Nanobody variants against a Leptospira MaoC-like protein

The target was the MaoC-like protein from Leptospira: MKENDAFEEEVIFSQEDVRKYADMSGDYNPIHFDSEYTKKTIFKFPIMHGLIGASAFSRILGTIFPGEGTIYRKQSLNFIQPMFVEQKYKVILKIMEIDSIKGSARIETKIINLEGSVVLSGEAIVYNEKFKFG

The starting nanobody, numbered sequentially along its chain, was: QVQLQESGGGLVQAGGSLRLSCAASGSLSSINVFGWYRQAPGKLRELVAAILNPTTTNYADSVKGRFTISRDNAKNTVYLQMNSLKAEDTAVYYCNANTLSWFDGEEYWGQGTQVTVSS

Predicted complex (target, then binder):
Amino acid sequence: MKENDAFEEEVIFSQEDVRKYADMSGDYNPIHFDSEYTKKTIFKFPIMHGLIGASAFSRILGTIFPGEGTIYRKQSLNFIQPMFVEQKYKVILKIMEIDSIKGSARIETKIINLEGSVVLSGEAIVYNEKFKFG
Amino acid sequence: QVQLQESGGGLVQAGGSLRLSCAASGSLSSINVFGWYRQAPGKLRELVAAILNPTTTNYADSVKGRFTISRDNAKNTVYLQMNSLKAEDTAVYYCNANTLSWFDGEEYWGQGTQVTVSS
Repeated sequence: MKENDAFEEEVIFSQEDVRKYADMSGDYNPIHFDSEYTKKTIFKFPIMHGLIGASAFSRILGTIFPGEGTIYRKQSLNFIQPMFVEQKYKVILKIMEIDSIKGSARIETKIINLEGSVVLSGEAIVYNEKFKFG
Repeated sequence: QVQLQESGGGLVQAGGSLRLSCAASGSLSSINVFGWYRQAPGKLRELVAAILNPTTTNYADSVKGRFTISRDNAKNTVYLQMNSLKAEDTAVYYCNANTLSWFDGEEYWGQGTQVTVSS
């Protein structure tokens, strides 16, 4: 793997994913569930917990790109637009910098909607043996 | 800047139908959600219907089954099909569009179109 290598994947989240996250985290904020509540907001619809979108970065880093053996050190996140269930998004990871001595990489992590607008941005710093010497 | 222009309002007998249109112009690439609101004299403006995409819509309980919101992205137009109209549907109807952002979303409104339902 080398600098400027990139990975992208389409994702769709479900209301069941939202329910599972709330059950695990305790975050039952009505903004994520209650249609009558959200009709009174500029969103007009329930929105996803922002960290559910970010969970796609963790999955891809740990299972695909760079994959097995990846250890998270840091993740920054900017929540730019709400995400909605049953909508297509594109998750994009790009290797910005490799430290081949330490086996670490700085990876740009973002999600865009189908119109091309960024909805979630940030950066991961990860370890994997795949980054060492090469 | 986005501009919204409603059309299709007017006088109609109870039980009748009207189709409202909202033509959007300007910098449209960032618009995520459209809605129709209505305001009767002396009442607060209320959401009637909203559309995110063709399969994701939301309606006020008072209009479910009678009104249908739809969107034609090629024409940059949003529609409200209003069937089985009742006197209580009499109001000024406003088109609304939002750019969605956690903190700095922009909201646009049309000037409104009068719908009057006679009994």

All structures and binding outcomes described here were computed, and none was measured.

The first variant carried N32->S, N53->Y, T57->W and N98->T, and it ranked about level with the starting design, which remained the current lead. In CDR3, T98 kept asparagine's hydrogen bond to target K44 and added packing against target I42, as suits a side chain with both a hydroxyl and a methyl group. In CDR2, Y53 lost the hydrogen bond to target Q87, so gains and losses may have cancelled.

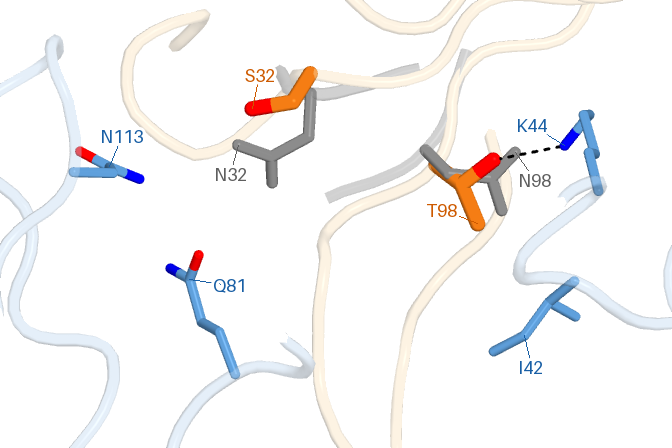
Edits N98->T and N32->S with target I42, K44, Q81 and N113, showing old side chains in gray, new ones in orange and target residues in blue. These views use one predicted model apiece and draw its polar contacts as dashes; only those that persist from model to model count as bonds in the text.

Pairing N53->S with N98->M made the nanobody far less likely to bind, by the model. The asparagines had hydrogen-bonded to target Q87 and K44, respectively. Methionine is a poor partner for a lysine's charged tip, but the variant could not be placed reliably, leaving that explanation tentative.

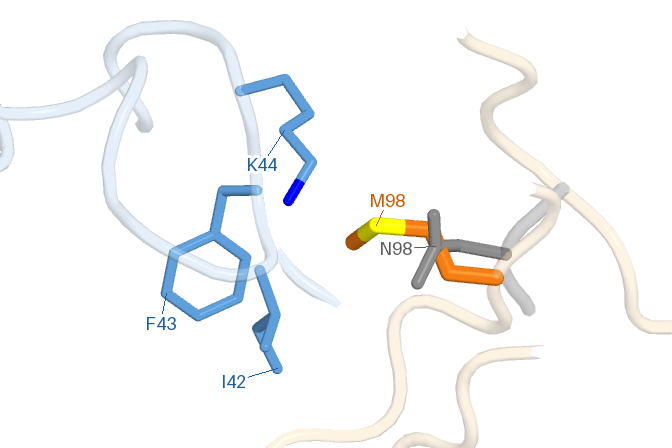
Edit N98->M with target I42, F43 and K44.

Together, F34->P, T57->S, N58->E and S101->T were expected to reduce affinity greatly. Binder N58 had rested against target K39 and F45 while hydrogen-bonding to the backbone of K44. No dependable complex emerged. Glutamate's side chain cannot donate a hydrogen bond as an amide can, and proline at 34 may also have distorted the nanobody's fold.

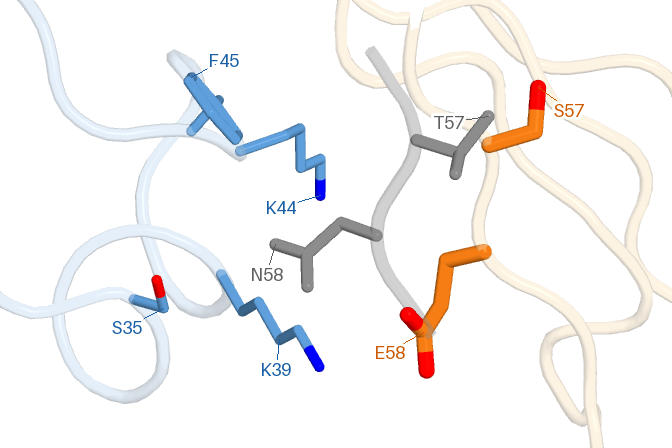
Edits N58->E and T57->S near target K39, K44 and F45.

A variant with I51->L, N98->K, S101->G and E107->D ranked lower than the current lead. Its binding geometry was uncertain. Of the replaced residues, only N98 had made a firm contact, with target K44, and a lysine there could have turned that hydrogen bond into charge repulsion.

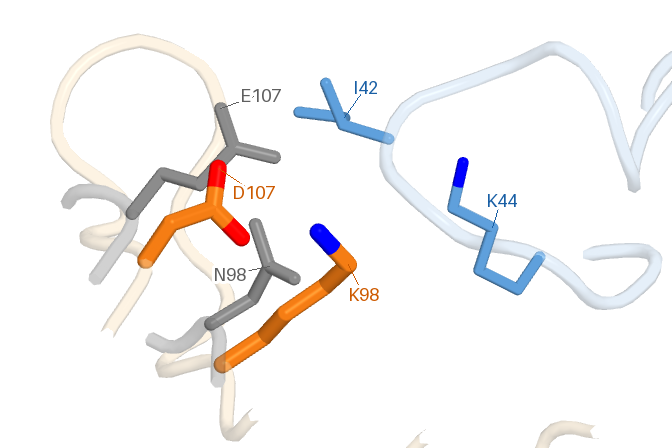
Edits N98->K and E107->D beside target I42 and K44.

With A50->I and N58->F, the design ranked far lower. Both original CDR2 residues had lain against target F45, with A50 also meeting target K44 and N58 bonding to its backbone. The larger replacements may have crowded this patch, although there was no trustworthy arrangement to inspect.

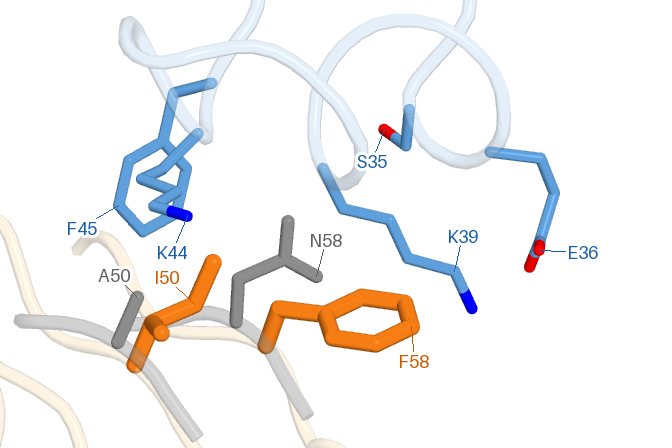
Edits N58->F and A50->I with target K39, K44 and F45.

The edits N53->L and W102->Y were expected to enhance affinity greatly, and this variant became the current lead. In CDR3, Y102 gave up tryptophan's contact with target I47 but retained the packing along target F79, I80, Q81 and P82 and the backbone-to-backbone hydrogen bond with I80. Binder L53 bonded to target Q87 through its own backbone, and binder N98 gained a bond to the backbone of target I42. The smaller aromatic ring may have seated the loop better, though neither edit was tested alone.

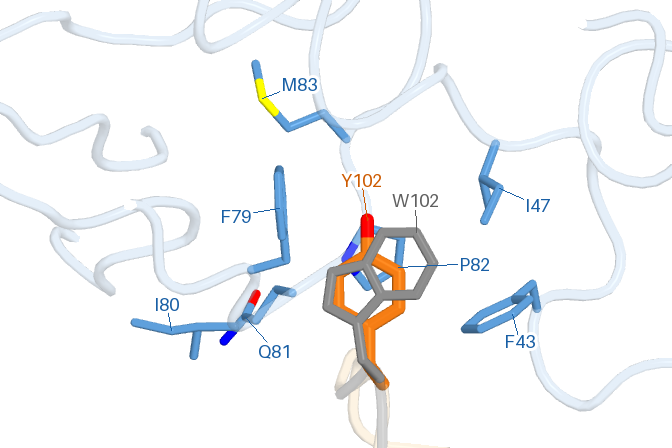
Edit W102->Y with target I47, F79, I80, Q81 and P82.

On this background, V33->W, T56->M, N98->Y and L100->Q made binding much less likely, by the model. Binder Y98 lost the hydrogen bonds to target I42 and K44, and polar Q100 met target F43 instead of F84. Although binder W33 bonded to the backbone of target I42, framework Y37 and L47 came away from target K44, suggesting that the added bulk pushed the surfaces apart.

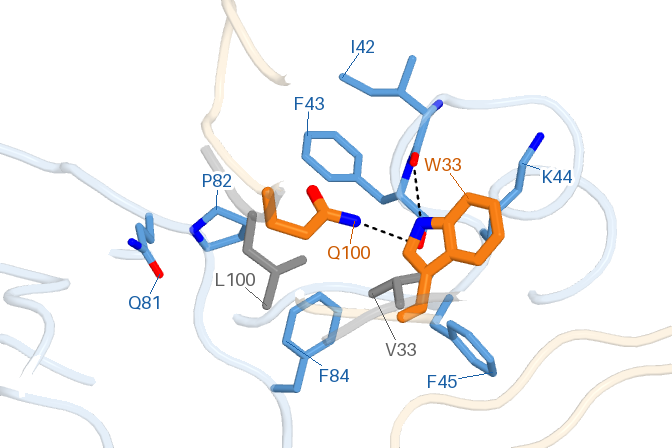
Edits L100->Q and V33->W among target I42, F43, K44, P82 and F84.

The combination of S29->E, V33->M, G35->Y and N96->T ranked far below the current lead. Binder M33 and Y35 both pressed against target K44, which lost its hydrogen bond from binder position 96 and gained one from framework Y37. Binder A50 parted from that lysine, and binder L47 and N58 from target K39. Filling the space around target K44 apparently displaced useful contacts.

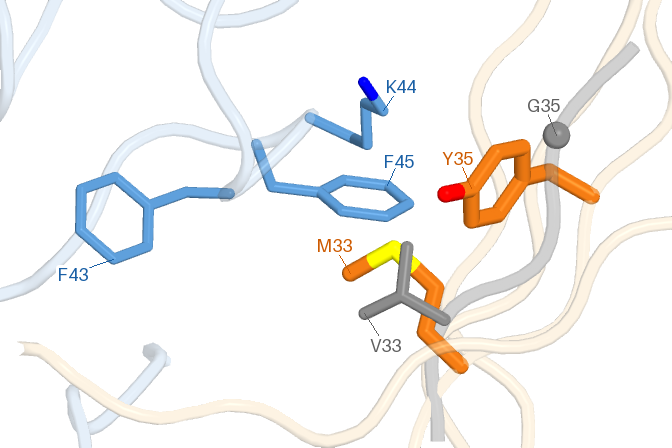
Edits V33->M and G35->Y with target F43, K44 and F45.

For A50->S, L52->I, L53->Q and N98->W, the expectation was a large reduction in affinity. Binder A50 and L52 had covered target F45, with L52 also reaching target F84. Added polarity and altered branching may have suited these rings poorly, and tryptophan was unlikely to reproduce the hydrogen bonds of binder N98. The predicted complex was too uncertain to separate these possibilities.

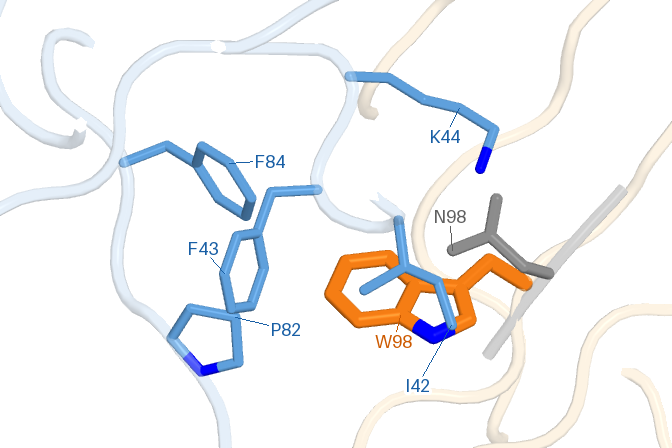
Edit N98->W near target I42, F43 and K44.

Introducing S29->Y, A50->E, L52->I and F103->L left the nanobody far less likely to bind, by the model. No convincing placement was found. Binder positions 29 and 103 had only grazed the target, so suspicion fell on 50 and 52. Despite nearby target K44, glutamate at 50 could have meant burying a charge against target F45.

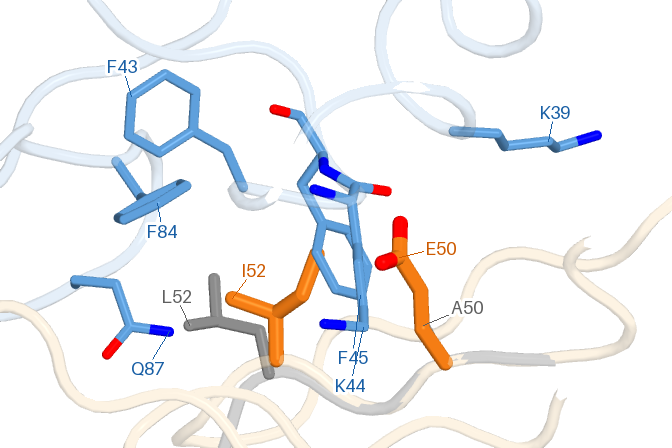
Edits L52->I and A50->E, laid onto the earlier design's pose, with target K44, F45 and F84.

The variant bearing T56->Q, L100->I, Y102->W and E107->L ranked much lower. Binder I100 lost leucine's packing against target P82 and F84, while W102 lay against target F43 and P82 without the backbone bond to I80. Binder Q56 only brushed target F45. Because tryptophan had made that backbone bond in the starting design, the shift probably reflected the combination of edits.

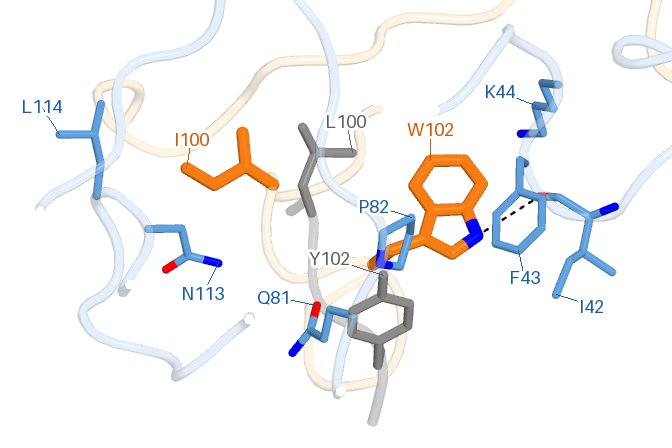
Edits Y102->W and L100->I, with the old binder laid onto the new pose, near target F43, Q81 and P82.

The variant bearing N32->P, L53->N, S101->N and E106->R ranked higher and became the current lead. None of the new side chains made a substantial contact. Elsewhere, binder L100 gained packing against target I42 and F43, and binder Y102 also reached F43, while binder N98 lost its hydrogen bonds to target I42 and K44. The edits may have reshaped the loops, exchanging polar contacts for better coverage of a hydrophobic patch.

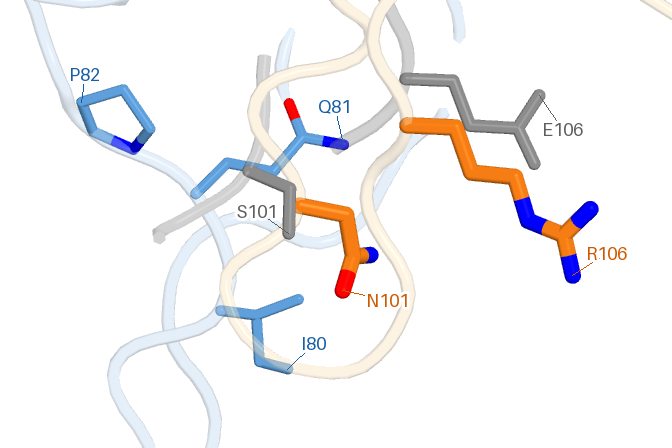
Edits S101->N and E106->R with target I80, Q81 and P82.

Adding S30->K, P54->S, T56->R and G105->P made binding more likely, by the model, and all were carried into the current lead. Binder R56 lay against target F45 as threonine had, and K30 came just within reach of target E115, a potentially favorable charge pairing. Binder N53 regained its hydrogen bond to target Q87, and F103 settled against target N78. Binder S54 and P105 made no lasting contact, so any contribution was presumably through loop shape.

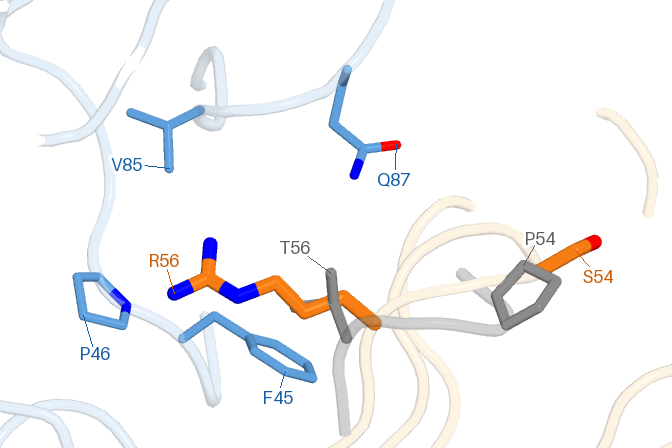
Edits T56->R and P54->S near target F45, V85 and Q87.

Next, L28->T, S29->F, N98->V and F103->G were expected to reduce affinity sharply. Glycine removed the CDR3 ring that had covered target N78 and I80, and binder L100 lost contact with target I42. Binder V98 and E107 now met that isoleucine, and E107 formed a salt bridge with target K44, but these gains may have been outweighed by lost packing and a looser loop.

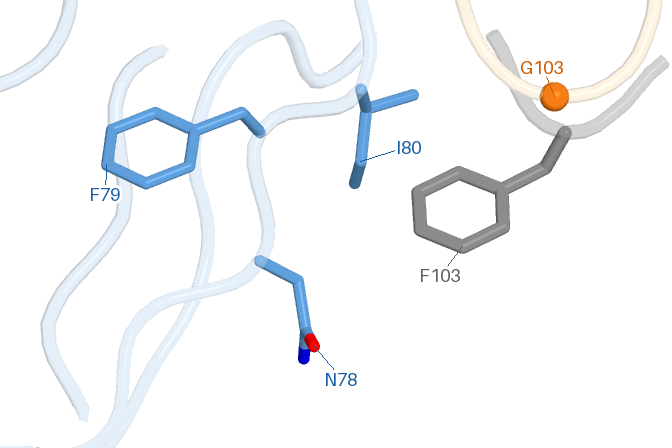
Edit F103->G with target N78, F79 and I80.

A design combining A50->V, L52->G, N98->L and Y102->V ranked far lower than the current lead. Binder G52 had no side chain to lay against target F45, F84 and Q87. Binder V102 kept the backbone bond and packing with target I80 but lost target F43, F79, Q81 and P82. Although binder L98 reached target K44, framework Y37 and L47 withdrew from it. Reduced surface coverage was a plausible cause.

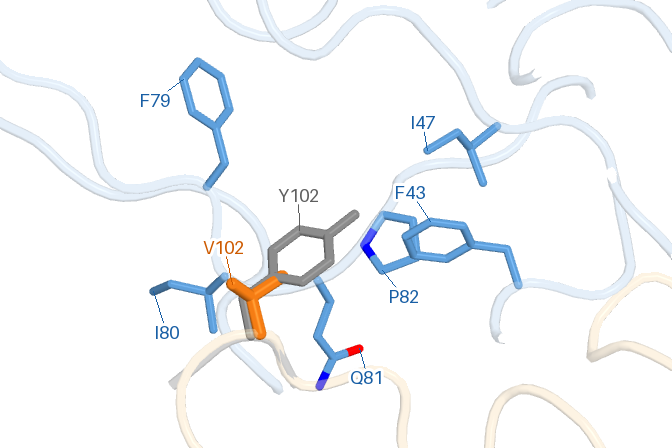
Edit Y102->V among target F43, F79, I80, Q81 and P82.

After L52->F, T55->N, R56->F and Y59->L, the nanobody was less likely to bind, by the model. Both new rings met target F45, and binder L59 preserved the main-chain hydrogen bond to target K39. However, binder V33 and A50 lost contact with target F45, and binder N58 with target K39, as though the rings had displaced existing partners.

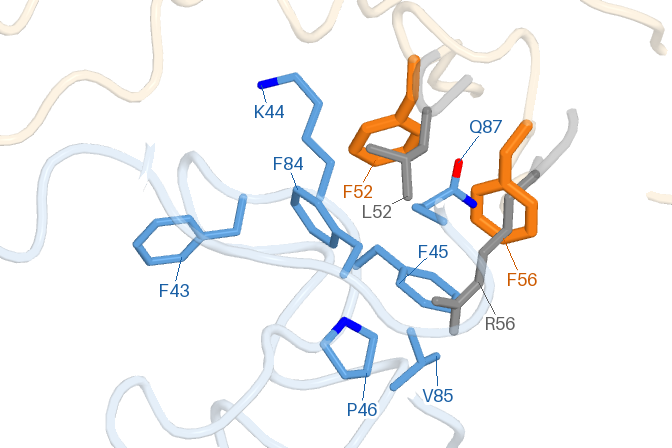
Edits L52->F and R56->F with target K44, F45, F84 and Q87.

The pair P32->D and N98->A ranked lower than the current lead. Binder A98 sat more closely against target I42 than asparagine had, and D32 skimmed target Q81. Binder R56 gained a bond to the backbone of target V85, whereas binder L52 left target Q87 and binder N58 left target K39. These mixed changes did not clearly explain the result.

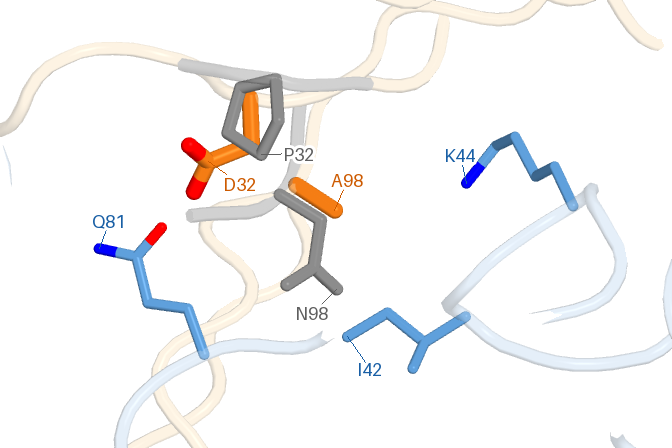
Edits N98->A and P32->D near target I42, K44 and Q81.

The best design overall ranked far higher than the start and had a confidently predicted interface. It retained S30->K, N32->P, P54->S, T56->R, S101->N, W102->Y, G105->P and E106->R, with position 53 restored to asparagine.

Its sequence was: QVQLQESGGGLVQAGGSLRLSCAASGSLSKIPVFGWYRQAPGKLRELVAAILNSTRTNYADSVKGRFTISRDNAKNTVYLQMNSLKAEDTAVYYCNANTLNYFDPREYWGQGTQVTVSS

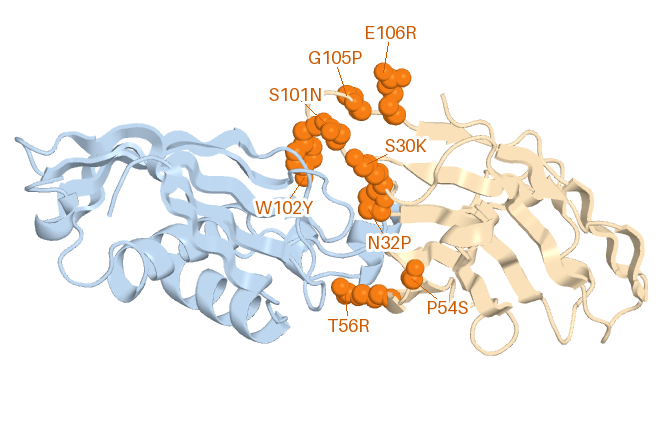
The whole final complex, with the target in pale blue, the binder in pale orange and side chains that differ from the start as orange spheres.

The predictions favored a binder that covered two target stretches, K39 to F45 and N78 to Q87. In CDR3, this meant leucine at 100 against target I42, F43, P82 and F84, an aromatic residue at 102, preferably tyrosine, with its backbone bonded to target I80, and phenylalanine at 103 over target N78 and I80. Around target K44 and F45, the preferred binder residues were compact V33 and A50, aliphatic L47 and L52, and the hydrogen-bonding Y37, N58 and N96. Binder N53 and R56 added contacts with target Q87 and F45, though both positions accepted another side chain.

The predictions disfavored added bulk at binder positions 33, 35, 50 and 58, glycine at 52 or 103, and loss of the ring at 102. At 98, small polar asparagine or threonine appeared the safest choice. Because edits always came in groups, these preferences remained inferences, but new contacts around target K44 and F45 generally did not help when they came at the expense of the packing already there.